# Editing a nanobody against a fly Dscam-like protein

The target, from Down syndrome cell adhesion molecule-like protein 1 homolog (Schizophora): MPRELRCKAKNKAASSEYSAALIVNVPPKITPFDFGDTPTNVEDSVSVMCLIANGDLPIDIEWFFNDYGISSYSGINVVKGGKRNSVLSIDSVQARHAGKYSCRAKNHAAAVNYTTELIVNGTPTS

The starting nanobody: QVQLQESGGGLVQAGDSLRLSCAASGRTSSINTMGWFRQAPGKEREFVAGIDRSGSSTHYADFVKGRFTISRDNVKNTVYLQMNSLKPEDTAVYYCAASNLNYIAFRAGGYDYWGQGTQVTVSS

Predicted complex (target, then binder):
């Protein structure tokens, strides 16, 4: 039985659209992640994993820092570990790394974002 | 029990801008995701842009290429589509859509509520 027969969205728009889309792709689902409960100190190492718990392949996974693509920002590394995960790492956190980190997962059916914040304590006078 | 009403369509020249509005009324607290679709004659309805309840997560179809911006005003229960650098290929009926789901669906079947559409015509 194709999993697309269990549509998760209401199909009230048009019956002809429903018939043409008898196979309904499952949207991606991101497992929540964060940088931990305590603020990060300058020069700490951090990493987070964007794990796609559900959704039909292929799934495109992208990272954003403060709404800009991550690939152009120094000191932040991204590694894909398989079809359903991507790991973002910062080996030595600096004050400039504080901000909003978003993972976007997209397949043929839908896009989903998950956003968390990295808070950096960087003062030498703690 | 949610009604969507589009406005702002019209006839413009290539290169011009238009701003579409979609006002929601009724039980608007059940609305999470909103979006815009368009349909040219003889073509299927296609996704243009979507936005989540917070307004911070957006997605655009590839053909938009930075020309359109979706936004929403939750006080007015209104979603907007600012369309810049319009091309004749953008000529279509534009539909507002809404869903109670927490993701931006790219297919019409992912949306529960629809407006009646507003015509946008871009002449060369």
């Amino acid at each position: 039985m194709p999993r697309e027969l269990r549509c998760k969205a209401k199909n009230k728009a048009a019956s002809s659209e429903y018939s043409a889309a008898l196979i309904v792709n499952v949207p991606p689902k991101i497992t929540p992640f964060d940088f931990g409960d305590t603020p990060t100190n300058v020069e700490d190492s951090v990493s987070v994993m964007c794990l796609i718990a559900n959704g039909d392949l292929p799934i495109d996974i992208e990272w954003f820092f403060n709404d800009y693509g991550i690939s152009s920002y120094s000191g932040i590394n991204v590694v894909k570990g398989g079809k359903r995960n991507s790991v973002l790492s910062i080996d030595s956190v600096q004050a400039r790394h504080a901000g909003k980190y978003s993972c976007r997962a997209k397949n043929h059916a839908a896009a989903v974002n998950y956003t968390t914040e990295l808070i950096v304590n960087g003062t030498p006078t703690s | 029990q949610v009604q969507l009403q589009e406005s702002g369509g019209g006839l413009v020249q290539a290169g011009d801008s238009l701003r579409l509005s979609c006002a929601a009324s009724g039980r608007t607290s059940s609305i999470n995701t909103m979006g815009w679709f368009r349909q040219a004659p003889g073509k299927e309805r296609e996704f243009v842009a979507g936005i989540d309840r917070s307004g911070s997560s957006t997605h655009y179809a590839d053909f938009v290429k930075g020309r359109f911006t979706i936004s929403r005003d939750n006080v007015k229960n209104t979603v907007y589509l600012q369309m810049n650098s319009l091309k004749p290929e953008d000529t279509a009926v534009y539909y507002c859509a809404a869903s109670n789901l927490n993701y931006i669906a790219f297919r019409a079947g992912g949306y529960d509520y629809w407006g009646q559409g507003t015509q946008v015509t871009v002449s060369s």

The binder starts on a patch of target strands and loops. In its CDR2, S57 and H59 lie against target N113 and K106. In its CDR3, Y103 rests on target P27, A110 and V112, while I104 and F106 hydrogen-bond to the target's backbone. Numbering is sequential along each chain rather than by an antibody scheme.

All structures and outcomes here come from computation, not experiment. Each step is compared with the running best.

## Step 1: G109F and G110L

G109F with G110L gives a predicted loss. Neither CDR3 glycine holds a steady target contact, and the variant cannot be placed reliably. Lost contacts don't explain this, though the loop may need glycine's flexibility. The starting design remains the running best.

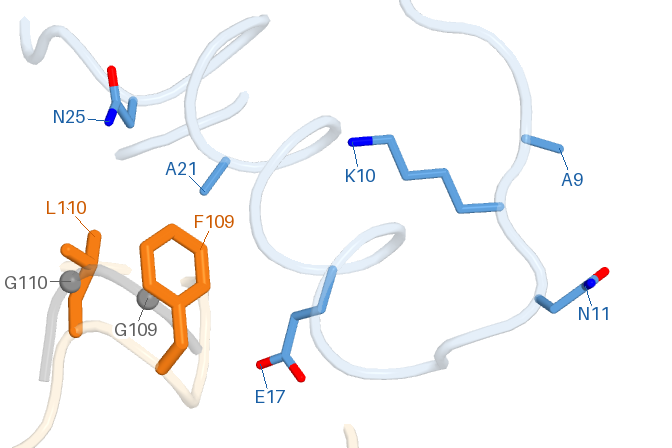
G109F and G110L near target K10, E17 and N25, with old side chains gray, new ones orange and target residues blue. The close-ups each come from a single predicted structure, whose polar contacts are dashed; the discussion ignores those that don't recur across predictions.

## Step 2: T58W and H59F

Predicted binding is improved by T58W and H59F in CDR2. T58 only grazes target R104, whereas W58 packs against target F64 in a shifted pose. F59 keeps the histidine's contact with target K106 and adds R104 and A111. Both rings plausibly help by covering nonpolar surface, including the carbon stems of arginine and lysine. The pair is carried forward.

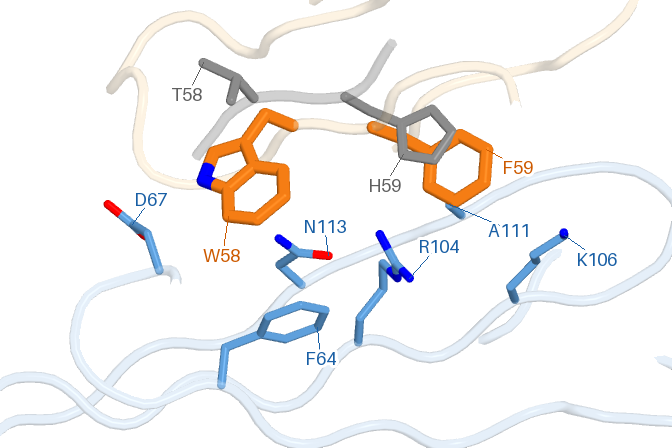
T58W and H59F with target F64, R104, K106 and A111.

## Step 3: S57G and L101K

S57G and L101K bring a large predicted gain. Binder S57 packs on target N113 and hydrogen-bonds to its backbone, while G57 merely brushes it. In CDR3, L101 has no steady partner and K101 just reaches target M1. These contacts don't account for the gain. Glycine may let CDR2 settle more comfortably, but neither edit is tested alone. Both join the running best.

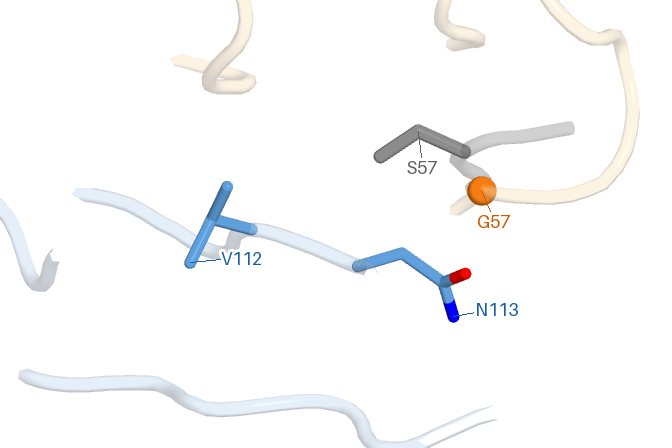
S57G beside target V112 and N113.

## Step 4: A105Y and F106V

With A105Y and F106V, the binder is predicted to bind far more weakly. A105 lightly touches target A109 and A110, and F106 covers target K106 and H108 through A111. The variant has no dependable pose. Valine may cover too little, or tyrosine may crowd the loop. Neither is kept.

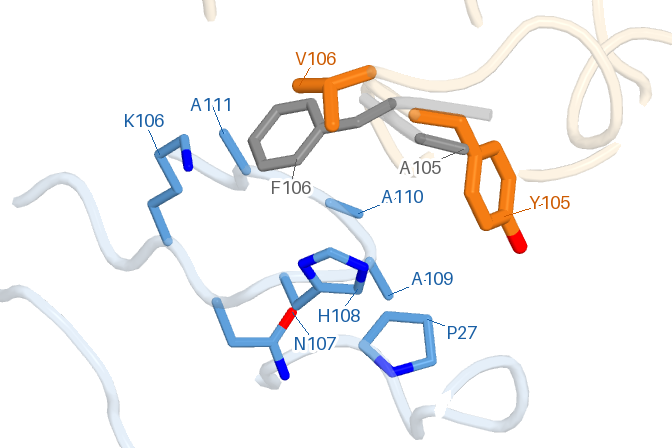
A105Y and F106V with target K106 and H108 through A111.

## Step 5: F59H and F106L

F59H plus F106L is predicted to be damaging. H59 retains the phenylalanine's partners and adds a hydrogen bond to target R104, and the pose shifts so that binder W58 meets target D67. L106 keeps the backbone bond to target A109 but loses H108 and A111. The additions apparently don't make up for replacing both phenylalanines, and the running best stands.

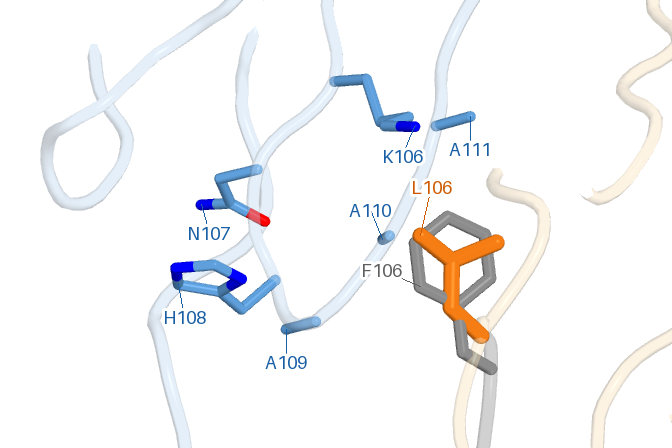
F106L against target K106 and H108 through A111.

## Step 6: F106L and Y111A

Pairing F106L with Y111A produces a large predicted loss and no trustworthy pose. Binder Y111 has no steady target contact, yet leucine at 106 still yields a pose in step 5. The tyrosine may therefore support CDR3 from within, though the backgrounds also differ at position 59. Both edits are dropped.

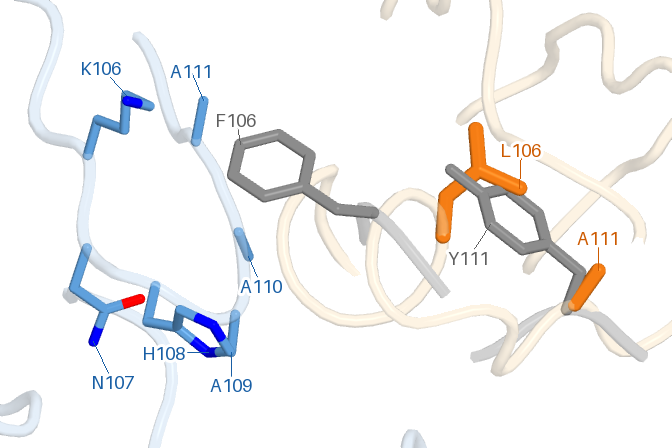
F106L and Y111A overlaid on the earlier design's pose, near target K106 and A109 through A111.

## Step 7: F106H and G110Y

Predicted binding is sharply reduced by F106H and G110Y, and the complex cannot be modelled with confidence. Histidine's smaller, more polar ring may suit the target's run of alanines poorly. Binder G110 has no steady contact to lose, but tyrosine could distort the loop. The running best is unchanged.

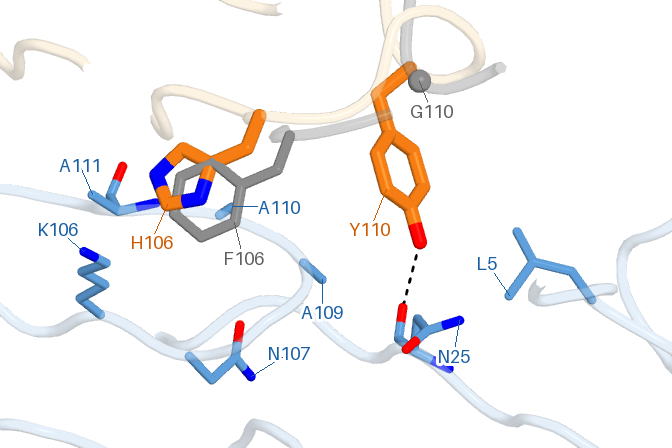
F106H and G110Y with target L5, N25, K106 and A109 through A111.

## Step 8: G109Y and Y111Q

G109Y and Y111Q are predicted to be tolerated, with binding about the same. Binder G109 skims target L5, Y111 has no steady partner, and neither replacement finds one. Glycine at 109 and a ring at 111 thus seem dispensable, which tempers the explanations in steps 1 and 6. The edits are not adopted.

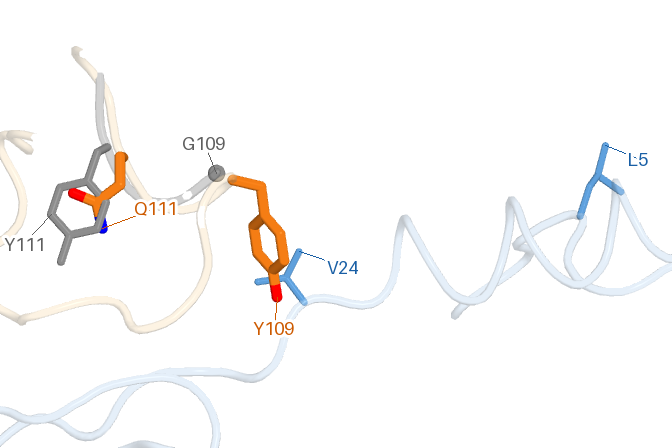
G109Y and Y111Q near target L5 and V24.

## Step 9: Y103S and F106P

Y103S with F106P is predicted to be severely damaging, leaving no credible pose. Serine removes the ring that lies on target P27, A110 and V112. Proline removes the other ring and has no backbone NH, which could disrupt the pairing with target A109. Both are discarded.

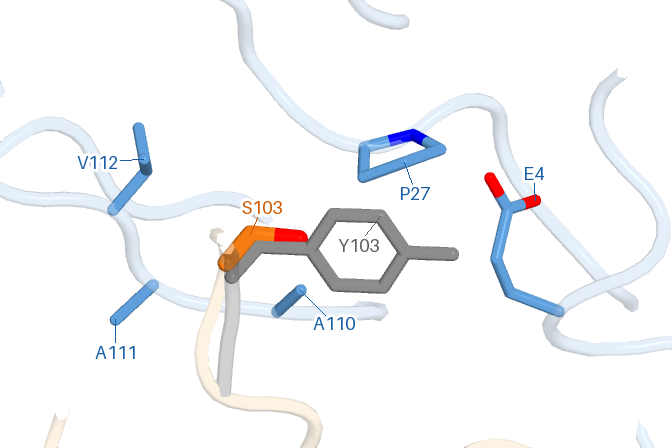
Y103S overlaid on the earlier design's pose, with target P27, A110 and V112.

## Step 10: S56W and I104V

After S56W and I104V, the binder is predicted to bind more tightly. S56 only skirts target D67, K100, N113 and T115. W56 packs on target N66, K100 and T115, and makes a backbone hydrogen bond to R104. Binder V104 preserves the isoleucine's backbone bond to target A111.

The pose shifts, bringing W58 onto target R104 and moving F59 from target K106 to V112. Tryptophan's broad face is a plausible source of the gain, though valine may contribute. Both edits enter the running best.

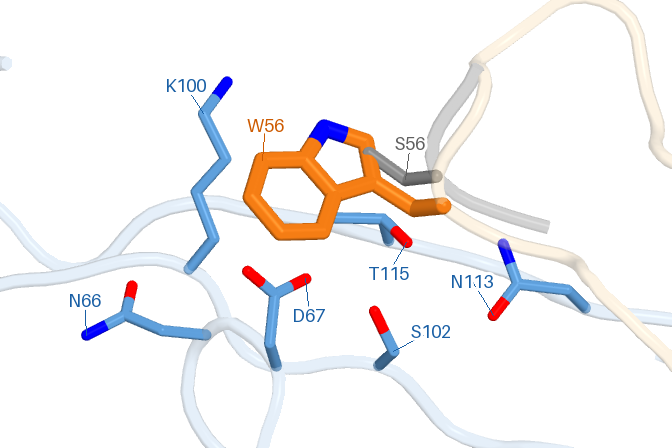
S56W among target N66, D67, K100, N113 and T115.

## Step 11: W56G and F106L

W56G and F106L result in a predicted loss. G56 keeps the backbone bond to target R104 but gives up N66, K100 and T115. L106 still bonds to target A109 but no longer packs on A111. Since these hydrogen bonds survive, reduced side-chain packing is the likely cost. The running best holds.

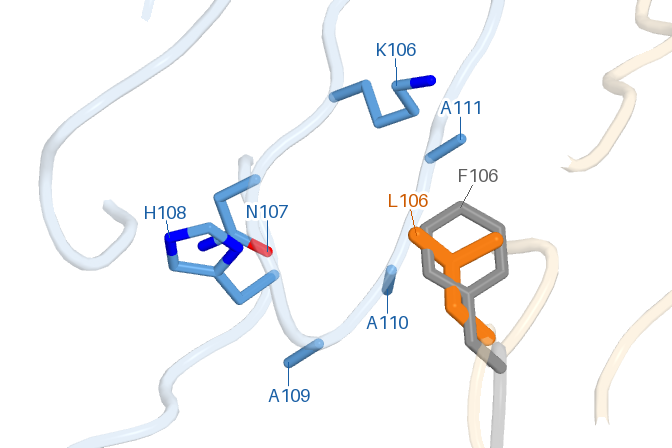
F106L beside target K106 and A109 through A111.

## Step 12: G57L and F106I

G57L and F106I greatly reduce predicted binding. Where G57 hardly reaches target N113, L57 packs on A111, V112 and N113. I106 keeps its backbone bond but loses target A111.

In the shifted pose, binder F59 gains target K106 and binder R107 gains target N25. However, W56 leaves target N66, W58 leaves R104, and F59 leaves V112. Leucine may be wedging CDR2 out of position, although isoleucine could also be responsible. Neither is retained.

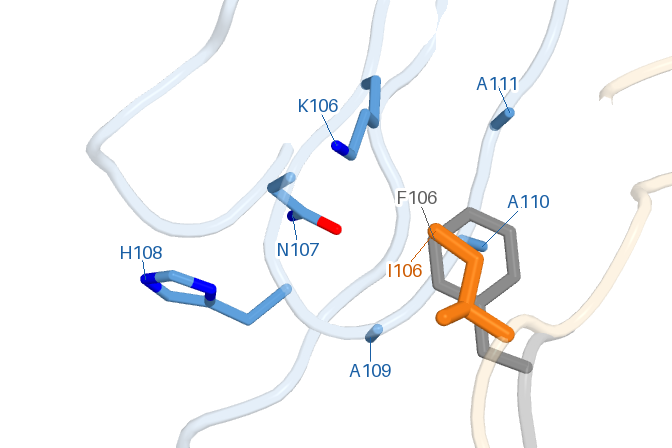
F106I with target K106 and A109 through A111.

## Step 13: F59D and Y103F

A large predicted loss follows F59D and Y103F, and no reliable pose emerges. Aspartate might seem a match for target R104, but it replaces a ring that also covers nonpolar A111 and V112. Y103F removes only a hydroxyl from the ring on target P27, A110 and V112. That makes aspartate the likelier cause, without proving it. The pair is set aside.

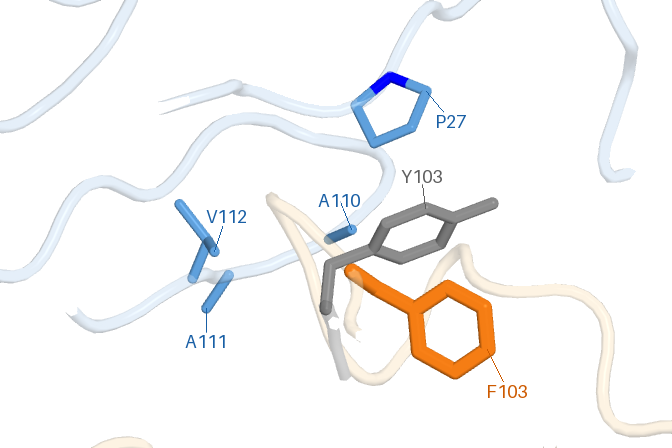
Y103F overlaid on the earlier design's pose, with target P27, A110 and V112.

## Step 14: V104I and R107V

With V104I and R107V, predicted binding is reduced. Binder 104 keeps its backbone bond to target A111, while binder 107 loses a glancing contact with target H108.

The pose shifts: W56 and W58 engage target D67, but W56 loses its backbone bond to target R104, and F59 trades V112 for K106. Small CDR3 changes can apparently reposition CDR2. The running best stays in place.

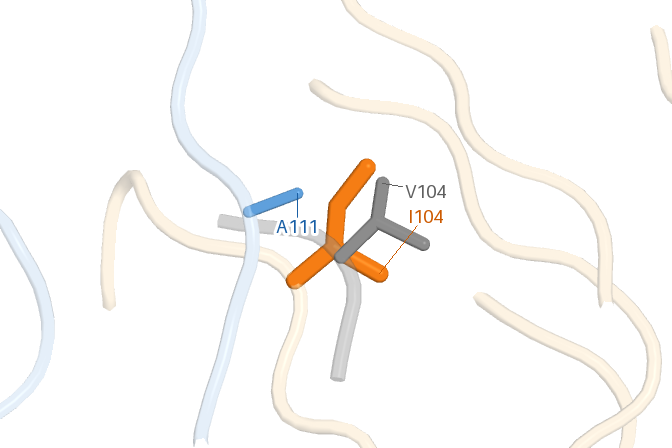
V104I next to target A111.

## Step 15: G57R and F59L

The binder carrying G57R and F59L is predicted to bind much more weakly, and its placement is uncertain. Arginine adds bulk beside target N113 and positive charge near an already basic patch. Leucine removes the flat ring on target R104, A111 and V112. Either could be the cause, and neither is kept.

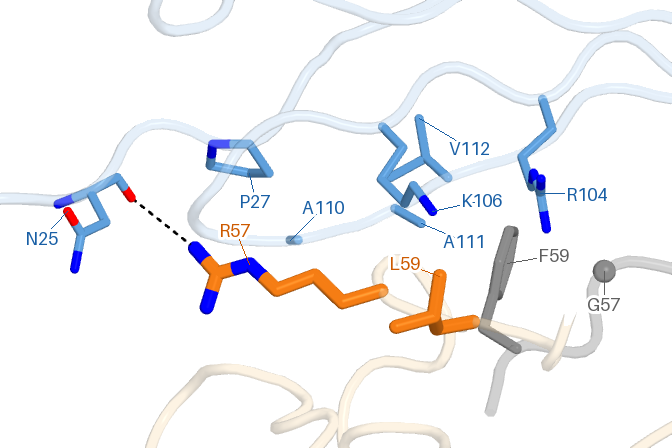
G57R and F59L with target R104, K106, A111 and V112.

## The final design

The best design overall comes from step 10 and carries S56W, S57G, T58W, H59F, L101K and I104V. Its interface is confidently modelled, and it is predicted to bind far more tightly than the start.

Its sequence: QVQLQESGGGLVQAGDSLRLSCAASGRTSSINTMGWFRQAPGKEREFVAGIDRSGWGWFYADFVKGRFTISRDNVKNTVYLQMNSLKPEDTAVYYCAASNKNYVAFRAGGYDYWGQGTQVTVSS

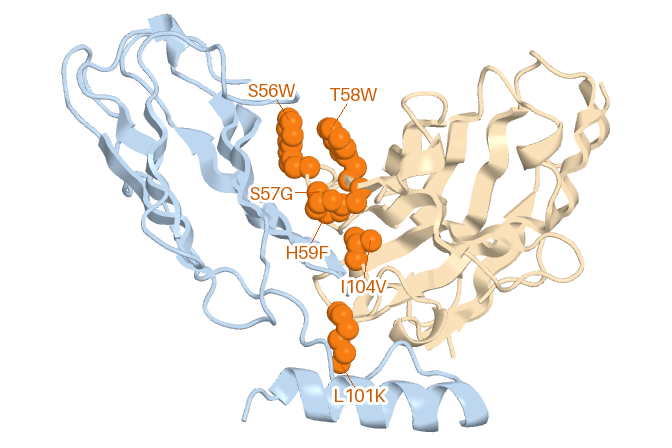
The final complex, with the target pale blue, the binder pale orange and side chains that differ from the start as orange spheres.

## What this target wants

In CDR2, the predictions favor aromatic side chains: W56 over target N66, K100 and T115, W58 against target F64 and R104, and F59 across target R104, A111 and V112. Among them, they favor glycine at 57.

In CDR3, they favor Y103 on target P27, A110 and V112, and F106 on target K106 and A109 through A111. Binder V104 and F106 also supply backbone hydrogen bonds to target A111 and A109.

The predictions argue against replacing either F59 or F106, and against bulk at binder 57 or 110. Every variant with such a change fares worse, although edits always come in pairs, so individual blame is uncertain. Positions 109 and 111 accept tyrosine and glutamine together without a predicted gain. Overall, the models favor broad ring packing around preserved backbone bonds, and an extra contact or hydrogen bond is no guarantee of improvement.